# An antibody Fv against a Flavobacterium DUF7683 domain-containing protein

The target, a DUF7683 domain-containing protein from Flavobacterium: MPYKRNNIVKIVTYIQESEYSNDLINREINCSHIPITILRTIFNNVGDDYEMFLPYEINLEKSITLNSFMNPPIMFDFSKYEYALQRYGDYEAI

The starting Fv, numbered sequentially along each chain: VH: EVQLQQSGVELVRAGSSVKMSCKASGYTFADHVMNWVKQRPGQGLEWIGYNDISNGYIAYNEKFKGKTTLTVDKSSSTAYMQLRSLTSEDSAVYFCARMYDPVEEELTEYWGQGTTLTVSS VL: DIQMTQIPSSLSASLGDRVSISCRASQDVVKALNWYQQKPDGTIKLLIYFTSNLASGVPSRFSGSGSGTDYSLTISNLEQEDIATYFCQQLGYMSFTFGGGTKLEIK

A model of the two together, with the target as the first chain:
């Protein structure tokens, strides 16, 4: 049977803001407009995770670069929250 | 070998529309970003927009909103750019370019040969 | 939109020379800046991505540097094949603006 896992219908990209102590997501900010190749450059070590479906930690340096693409800019608060880039994809039904 | 083959020279009348193509080969088309760039003689390069084929997001330079429509056909690995309401200001060479990708062994950008558009009155 | 001012607009130098081309952004582009070479036949190549990273197949005599609003491309030991027009492009803001270009000639 032909394999159809790469028939993704929709991918969205979020910056997830979560609490350190319990990993509860406080909010997600849509950044699907940032080109995938720019994301791969900012995070620069995606290895075999070409689609970037694993979470990628956002530190202060990365937050500044990501914010250049945001309107309005994100108010990062690293004293309260940790941040990750998270992409999600849905597959087309066979 | 990665290649971007653009459609040939276009000579069209003012007020009409044109749709030019960029056929990709040698890589996984759906995983990458396709840029479009305009170059008028003596004017340098202007970014028109991109199609992030990986998620379907399309962005336009504000100058080209309303003028340009970017589409793709994943089954034929072909990107398209349509220009409408043509004027002499649209006479230029138009390039497609696959944005570089740092996870590839050959870390470079691939540019098509350009499509020359001449708009006549 | 971000404006990109590229200096000089043209440059004449000798084989073996070292030259630098400047690109200034109207706002901080956070090192998201590429350099391109356009040969006289119209062929365009990526030289440098994100300020200082060499693209594959680009000779090490090309180098990039800068931060904030000020960036430069340096070509050492100029060769005949370096006759081209050079462009910077910022990718830090969604206008993805190119500089006006620098035409390099070898005298």
């Amino acid at each position: 049977m032909p394999y159809k896992r790469n028939n993704i219908v929709k991918i969205v990209t979020y910056i997830q803001e979560s609490e350190y102590s319990n990993d509860l997501i406080n909010r997600e900010i849509n950044c699907s407009h940032i080109p995938i190749t720019i994301l791969r450059t900012i995070f620069n070590n995606v290895g075999d995770d070409y689609e970037m479906f694993l979470p990628y930690e956002i530190n202060l340096e990365k937050s500044i670069t990501l914010n250049s693409f945001m309107n309005p800019p994100i108010m990062f608060d690293f004293s309260k929250y940790e941040y990750a880039l998270q992409r999600y994809g849905d597959y087309e039904a066979i | 070998e990665v290649q971007l083959q653009q459609s040939g020279v276009e000579l069209v009348r003012a007020g009409s529309s044109v749709k030019m193509s960029c056929k990709a080969s040698g890589y996984t088309f759906a995983d990458h970003v396709m840029n479009w760039v305009k170059q008028r003689p003596g004017q340098g390069l202007e970014w028109i927009g991109y199609n992030d084929i990986s998620n379907g997001y399309i962005a336009y330079n504000e100058k080209f909103k309303g003028k340009t429509t970017l589409t793709v056909d994943k089954s034929s690995s072909t990107a398209y750019m349509q220009l409408r309401s043509l004027t002499s200001e649209d006479s230029a060479v138009y390039f497609c370019a696959r944005m570089y990708d740092p996870v590839e062994e050959e870390l470079t950008e691939y540019w098509g040969q350009g499509t020359t558009l001449t708009v006549s009155s | 939109d971000i404006q990109m001012t590229q200096i000089p607009s043209s440059l004449s130098a000798s084989l073996g020379d070292r030259v630098s081309i400047s690109c200034r952004a109207s706002q901080d582009v956070v090192k998201a800046l590429n350099w391109y070479q356009q040969k006289p036949d119209g062929t365009i190549k990526l030289l440098i991505y994100f300020t200082s990273n060499l693209a594959s197949g680009v000779p090490s005599r090309f180098s990039g540097s800068g931060s904030g609003t000020d960036y430069s491309l340096t070509i050492s030991n100029l060769e005949q094949e370096d006759i081209a027009t050079y462009f910077c492009q910022q990718l830090g803001y969604m206008s993805f603006t190119f500089g006006g270009g620098t035409k390099l000639e070898i005298k």

Every structure and binding effect here was computed, and none was measured.

## The edges of the interface

Let's begin in CDR-L3 with light-chain G92Q. In the starting design, our first parent, the glycine's backbone made a hydrogen bond to target S68. The replacement was predicted to be damaging. The variant could not be placed reliably on the target, so we can only infer that a glutamine crowded this spot or restricted the loop's shape.

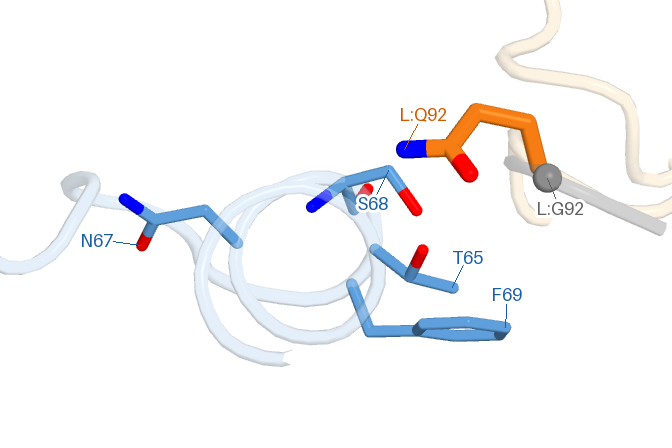
Light-chain G92Q, laid onto the parent's pose near target T65, N67, S68 and F69, with the old side chain gray, the new one orange and the target blue. Each close-up shows one of several predicted models, with close polar atoms joined by dashes; a bond that most other predictions lack is treated as absent in the text.

Over in CDR-H2, heavy-chain S54G removed a small side chain that rested against target I36. This was expected to reduce affinity. Again the model settled on no dependable binding arrangement. Glycine may have both given up the contact and loosened the loop.

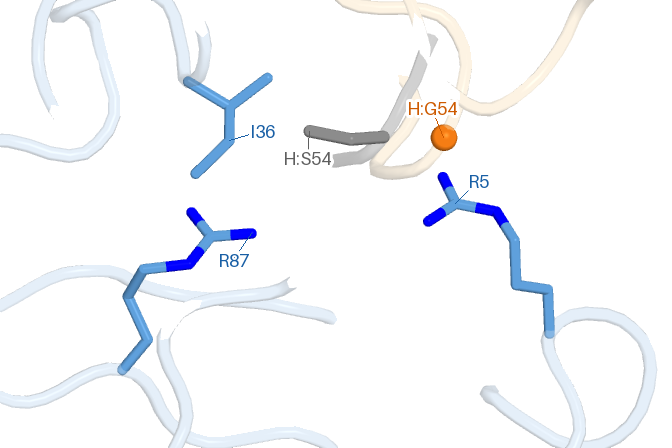
Heavy-chain S54G with target R5, I36 and R87.

Heavy-chain V103, in CDR-H3, lay against target R40, V46 and Y50. What if it became serine? V103S was predicted to be tolerated, and the parent stayed. Serine only grazed those residues, which suggests that the valine's hydrophobic contact had contributed little.

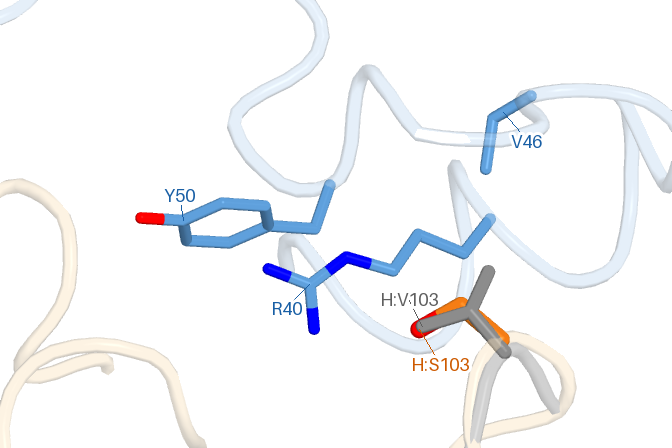
Heavy-chain V103S with target R40, V46 and Y50.

Next came light-chain A32L, in CDR-L1, where the alanine had no consistent contact with the target. The replacement was expected to enhance affinity greatly, and this variant became the parent. Leucine reached T65 and F69 on a target helix. It probably filled space that alanine had left empty, bringing a nonpolar side chain up to the phenylalanine ring.

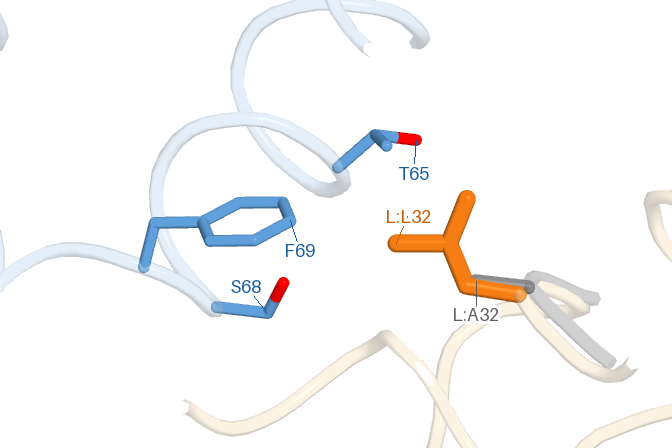
Light-chain A32L with target T65, S68 and F69.

## The heavy-chain CDR-H2 loop

Heavy-chain N55 touched target I11 and hydrogen-bonded to the backbone of target S32. Changing it to tryptophan, N55W, was predicted to hurt. The ring still met I11, but the hydrogen bond disappeared, as did the contacts of heavy-chain S54 with target I36 and light-chain M94 with target F69. A bulky group apparently could not stand in for a compact, well-placed amide.

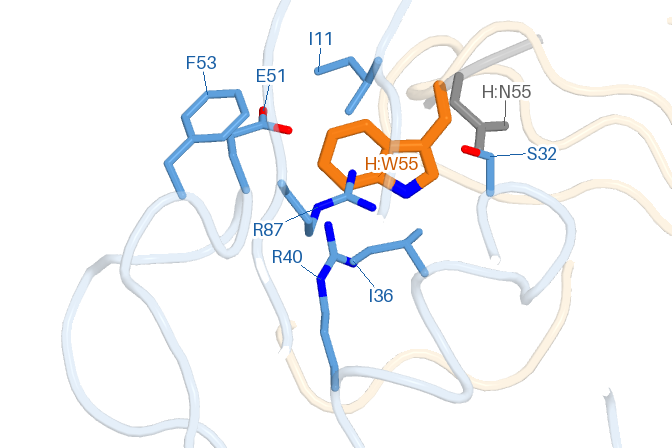
Heavy-chain N55W with target residues including I11, S32, I36 and R87.

Two positions along, heavy-chain Y57N replaced a tyrosine that leaned on target S32 and H33. The prediction was that this would be severely damaging. No trustworthy model of the complex emerged, so the new contacts are unknown. A reasonable guess is that the broad aromatic face covered this target loop in a way that a short polar side chain could not.

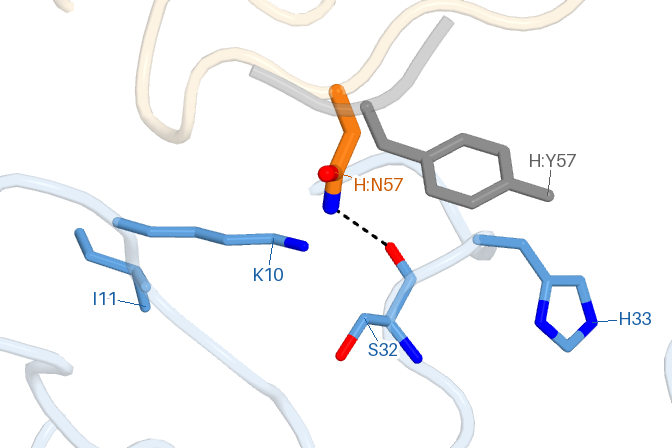
Heavy-chain Y57N with target K10, I11, S32 and H33.

## The light chain and the helix around target S68

Light-chain Y93H exchanged one ring for another at a position that sat against target S68. It was predicted to make little difference and was not kept. Histidine held that contact and hydrogen-bonded to the S68 backbone. Elsewhere, heavy-chain Y100 gained a hydrogen bond to target T41, while light-chain V30 and L32 reached target S68 and I38, respectively. Notice that extra contacts need not add up to better predicted binding.

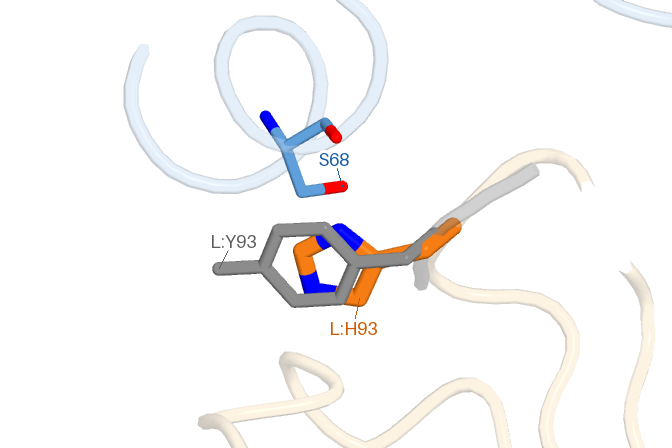
Light-chain Y93H with target S68.

Light-chain L32V shortened the leucine that lay against target T65 and F69. The model predicted it to be tolerated, and the parent kept leucine. Valine merely brushed T65, and light-chain M94 lost target F69, but light-chain V30, L91 and F96 picked up target S68, I38 and P35, respectively. Those adjustments may have compensated, so a medium-sized aliphatic residue seemed to matter more than any particular contact.

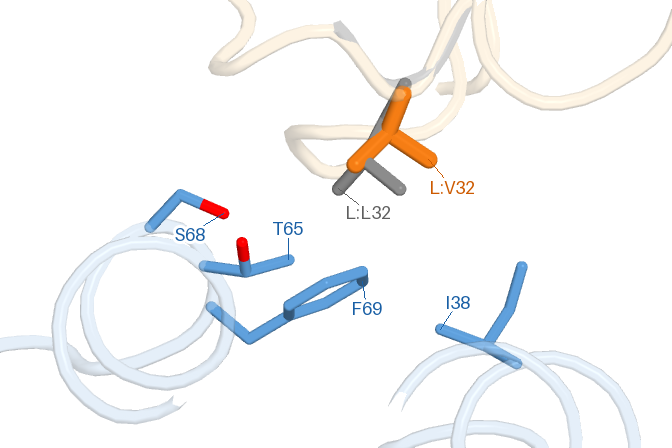
Light-chain L32V with target I38, T65, S68 and F69.

## The heavy-chain CDR-H3 loop

Back at heavy-chain position 103, where valine now touched target R40 and Y50, the next replacement was V103D. It was expected to hurt. Aspartate only skimmed target R40, V46 and Y50, forming no salt bridge with the arginine. Since serine had been tolerated with similarly faint contact, the likely cost was an unpaired negative charge, perhaps aggravated by the acidic residues already in this loop.

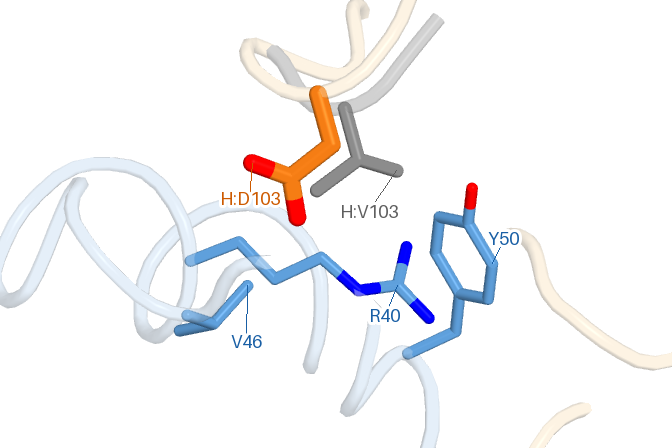
Heavy-chain V103D with target R40, V46 and Y50.

Heavy-chain Y100F removed just a hydroxyl from a tyrosine that made glancing contact with target T37 and T41. This was predicted to be advantageous, and it was carried forward. Phenylalanine touched the same residues just as lightly, while neighboring heavy-chain M99 gained contact with target P35. The loop may have settled a little differently, but the contacts do not really explain the gain.

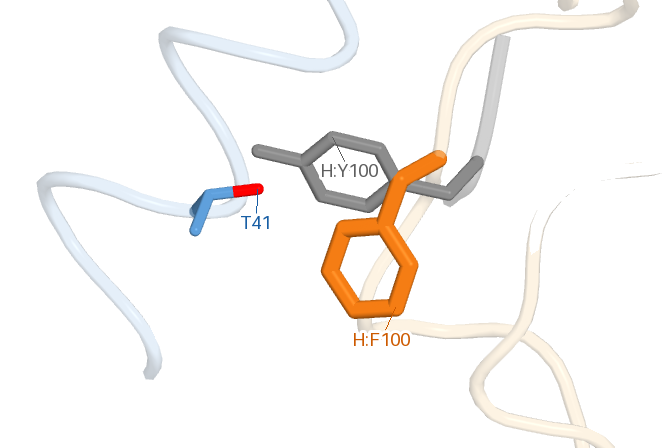
Heavy-chain Y100F with target T41.

## The CDR-L1 and CDR-H1 loops

With light-chain L32Y, an aromatic ring took the place of the leucine beside target T65 and F69. Affinity was expected to fall. Tyrosine kept T65 and reached target T41 and I42, but left F69. Light-chain G92 regained its hydrogen bond to target S68, while light-chain Y93 lost a backbone bond to that residue; light-chain F50 and M94 also lost target I42 and H33, respectively. The ring was probably too large for a space that suited leucine or valine.

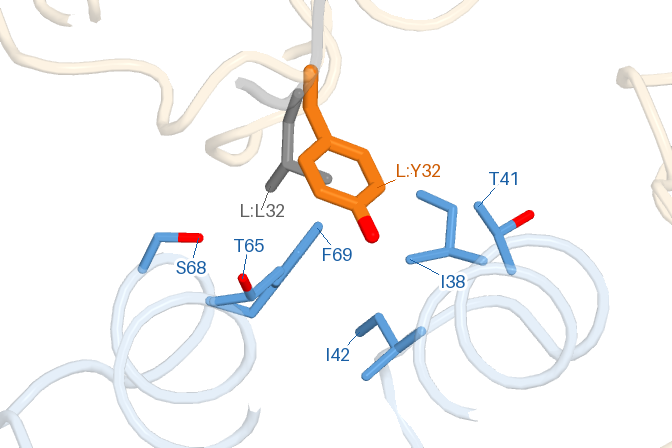
Light-chain L32Y with target I38, T41, I42, T65, S68 and F69.

Heavy-chain D31R reversed a charge in CDR-H1. The aspartate hydrogen-bonded through its backbone to target R40 and sat close to the similarly charged target E51. The replacement was expected to help, and the variant became the new parent. Arginine preserved the backbone bond and lay against target Y50. It made no salt bridge with E51, so relief from repulsion was a plausible explanation, perhaps assisted by the new contact.

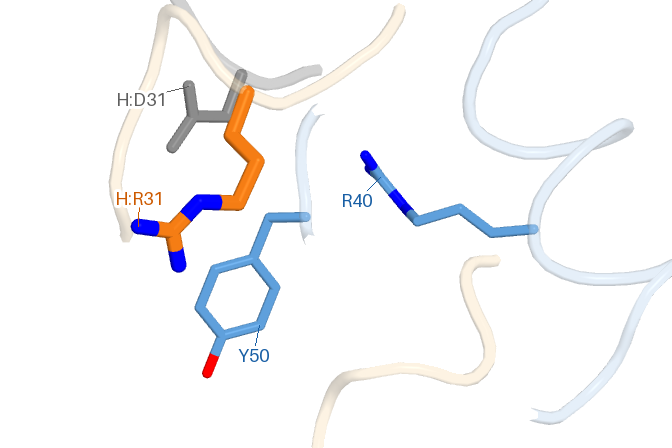
Heavy-chain D31R with target R40 and Y50.

## The helix around target T37 and T41

In this parent, heavy-chain F100 rested on target T41. Replacing it with glutamine, F100Q, was predicted to be neutral, so phenylalanine stayed. Glutamine hydrogen-bonded to T41. Threonine offers both a methyl group and a hydroxyl, so it could plausibly accommodate either partner, though that does not explain why tyrosine had fared less well.

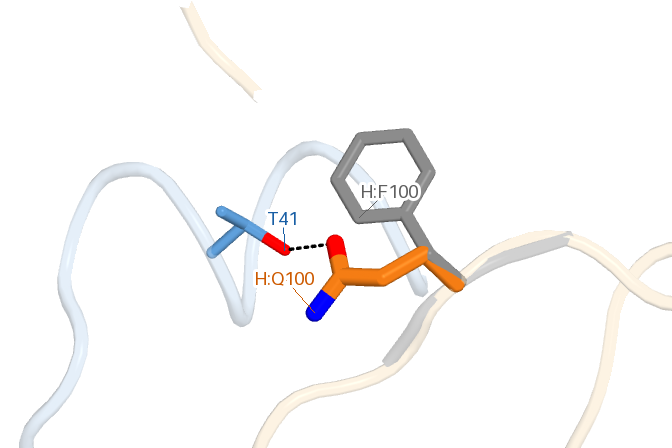
Heavy-chain F100Q with target T41.

Heavy-chain P102Q replaced a proline that nestled against target R40 and T41. This variant was predicted to be tolerated and was not adopted. Glutamine found no lasting partner. Heavy-chain F100 gained target I38, while heavy-chain Y57 and V103 lost target S32 and R40, respectively. Apparently neither the proline's rigidity nor its contacts were essential.

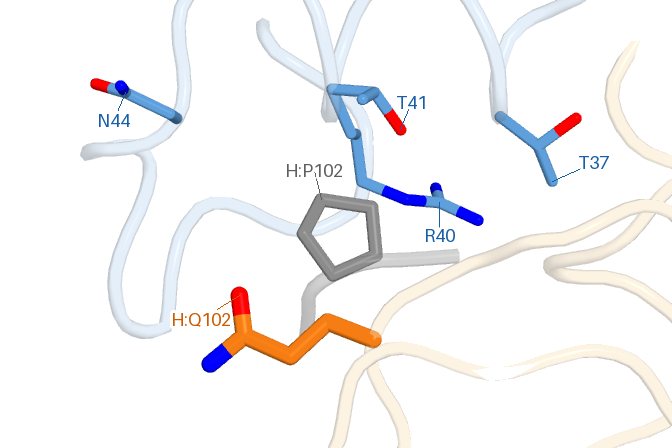
Heavy-chain P102Q with target T37, R40, T41 and N44.

Heavy-chain V33L added one carbon to a side chain that fitted against target P35 and T37. It was predicted to be damaging. Leucine kept P35 but lost T37. Although heavy-chain D101 gained close contact with target R40, heavy-chain M99 lost target P35 and light-chain F50 lost target I42. This looked like a snug site where a longer side chain disturbed its neighbors.

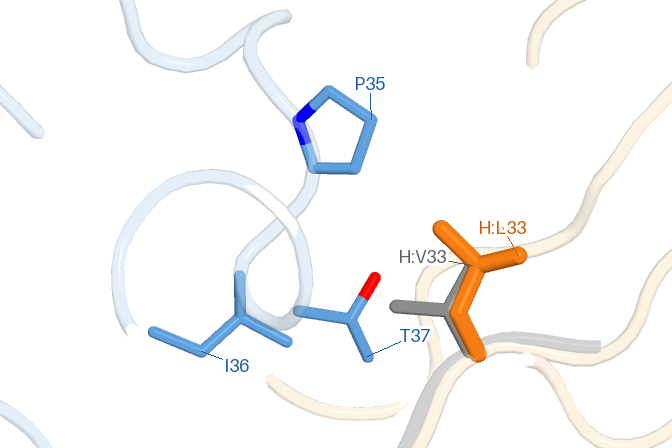
Heavy-chain V33L with target P35, I36 and T37.

## The surface around target R40 and E51

Heavy-chain A30 had no regular partner on the target, and A30W put a large ring there. The replacement was expected to leave affinity about the same, and the parent was retained. Tryptophan reached target R5 and E51, and heavy-chain S54 made a backbone hydrogen bond with R5, while heavy-chain Y57 lost target S32. Touching flexible, charged side chains at the rim probably offered little.

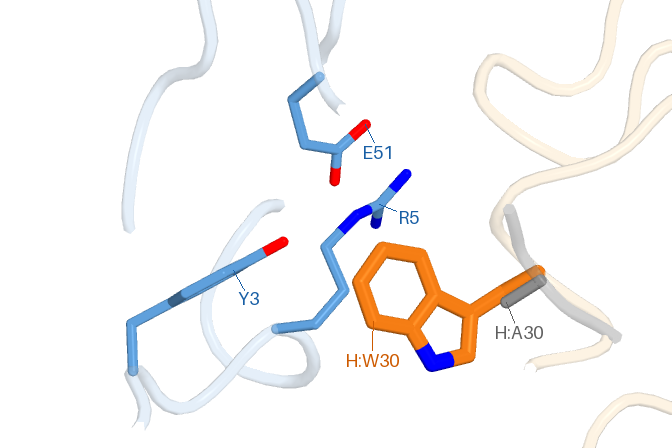
Heavy-chain A30W with target Y3, R5 and E51.

Next door, heavy-chain R31L replaced the arginine that touched target Y50 and bonded through its backbone to target R40. It was predicted to be tolerated; arginine stayed. Leucine kept both interactions and added target Y3 and E51. Heavy-chain T28 and S54 gained hydrogen bonds to target Y3 and R5, respectively, but heavy-chain K74 approached the like charge of R5, and heavy-chain Y57 lost target S32. Since a neutral residue did as well as arginine, the earlier gain probably did not depend on positive charge.

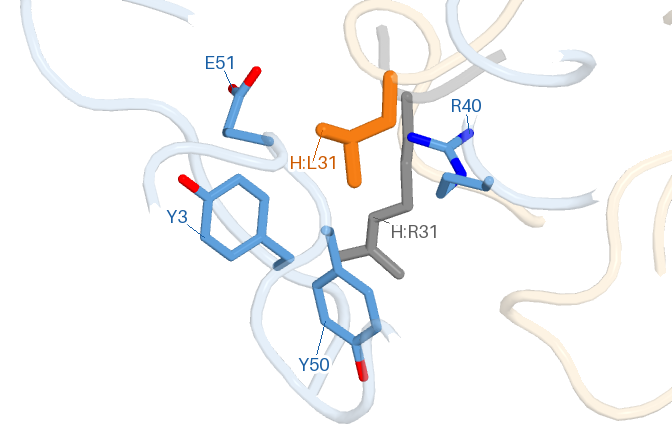
Heavy-chain R31L with target Y3, R40, Y50 and E51.

Heavy-chain D101 touched target T37 and formed a salt bridge with target R40. With leucine in its place, D101L, affinity was expected to drop sharply. Leucine lay against R40 but could not pair with its charge, the T37 contact vanished, and heavy-chain M99 lost target I38. Losing the salt bridge was the most likely cause.

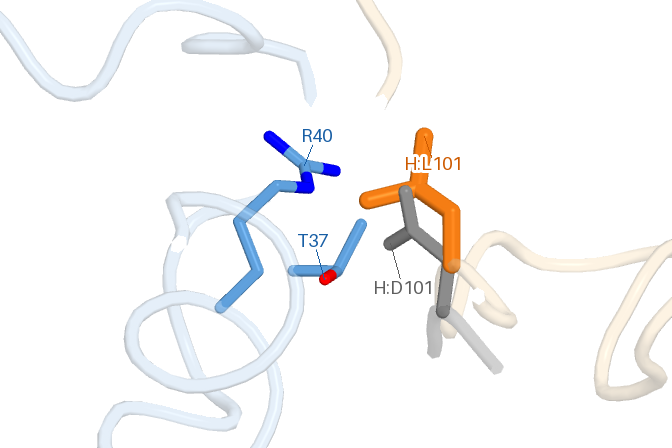
Heavy-chain D101L with target T37 and R40.

## What this target wants

The best design overall combined light-chain A32L with heavy-chain Y100F and D31R. It was predicted to bind far better than the starting design, and its interface was modelled with confidence.

Its sequence: VH: EVQLQQSGVELVRAGSSVKMSCKASGYTFARHVMNWVKQRPGQGLEWIGYNDISNGYIAYNEKFKGKTTLTVDKSSSTAYMQLRSLTSEDSAVYFCARMFDPVEEELTEYWGQGTTLTVSS VL: DIQMTQIPSSLSASLGDRVSISCRASQDVVKLLNWYQQKPDGTIKLLIYFTSNLASGVPSRFSGSGSGTDYSLTISNLEQEDIATYFCQQLGYMSFTFGGGTKLEIK

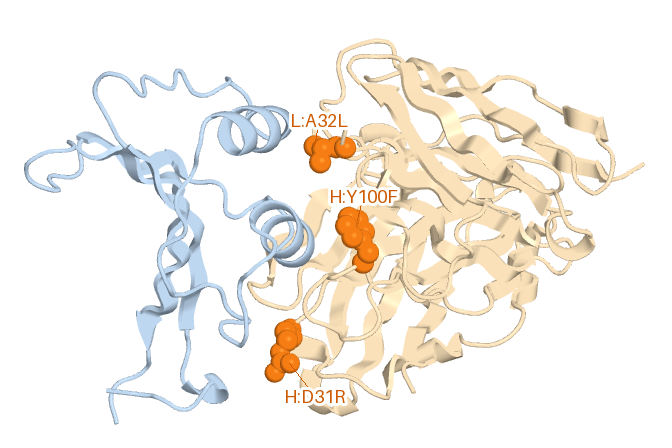
The final complex, with the target pale blue, the binder pale orange and the side chains that differ from the start shown as orange spheres.

So what did the predictions favor? On the heavy chain, they favored an aspartate at 101 to pair with target R40, and a tyrosine at 57 over target S32 and H33. Compact residues suited the neighboring surface: valine at 33 against target P35 and T37, serine at 54 beside target I36, and asparagine at 55 bonding to the backbone of target S32. Heavy-chain Y50 and D52 also bonded to the target's backbone, at H33 and I36, but were never varied.

On the light chain, the largest predicted gain came from a medium-sized aliphatic residue at 32, facing target T65 and F69. Leucine and valine both served, whereas alanine seemed too small and tyrosine too large. Glycine was preferred to glutamine at 92.

Other positions allowed more choice. Heavy-chain 31 did well with arginine or leucine, and heavy-chain 100 with phenylalanine or glutamine. Heavy-chain 30 and 102 and light-chain 93 each accepted a replacement without predicted benefit.

The predictions argued against extra bulk at heavy-chain 33 and 55, against trimming heavy-chain 54 or 57, and against aspartate at heavy-chain 31 or 103. Negative charge was favored where it had a partner, as at heavy-chain 101, and disfavored where it went unpaired or faced target E51.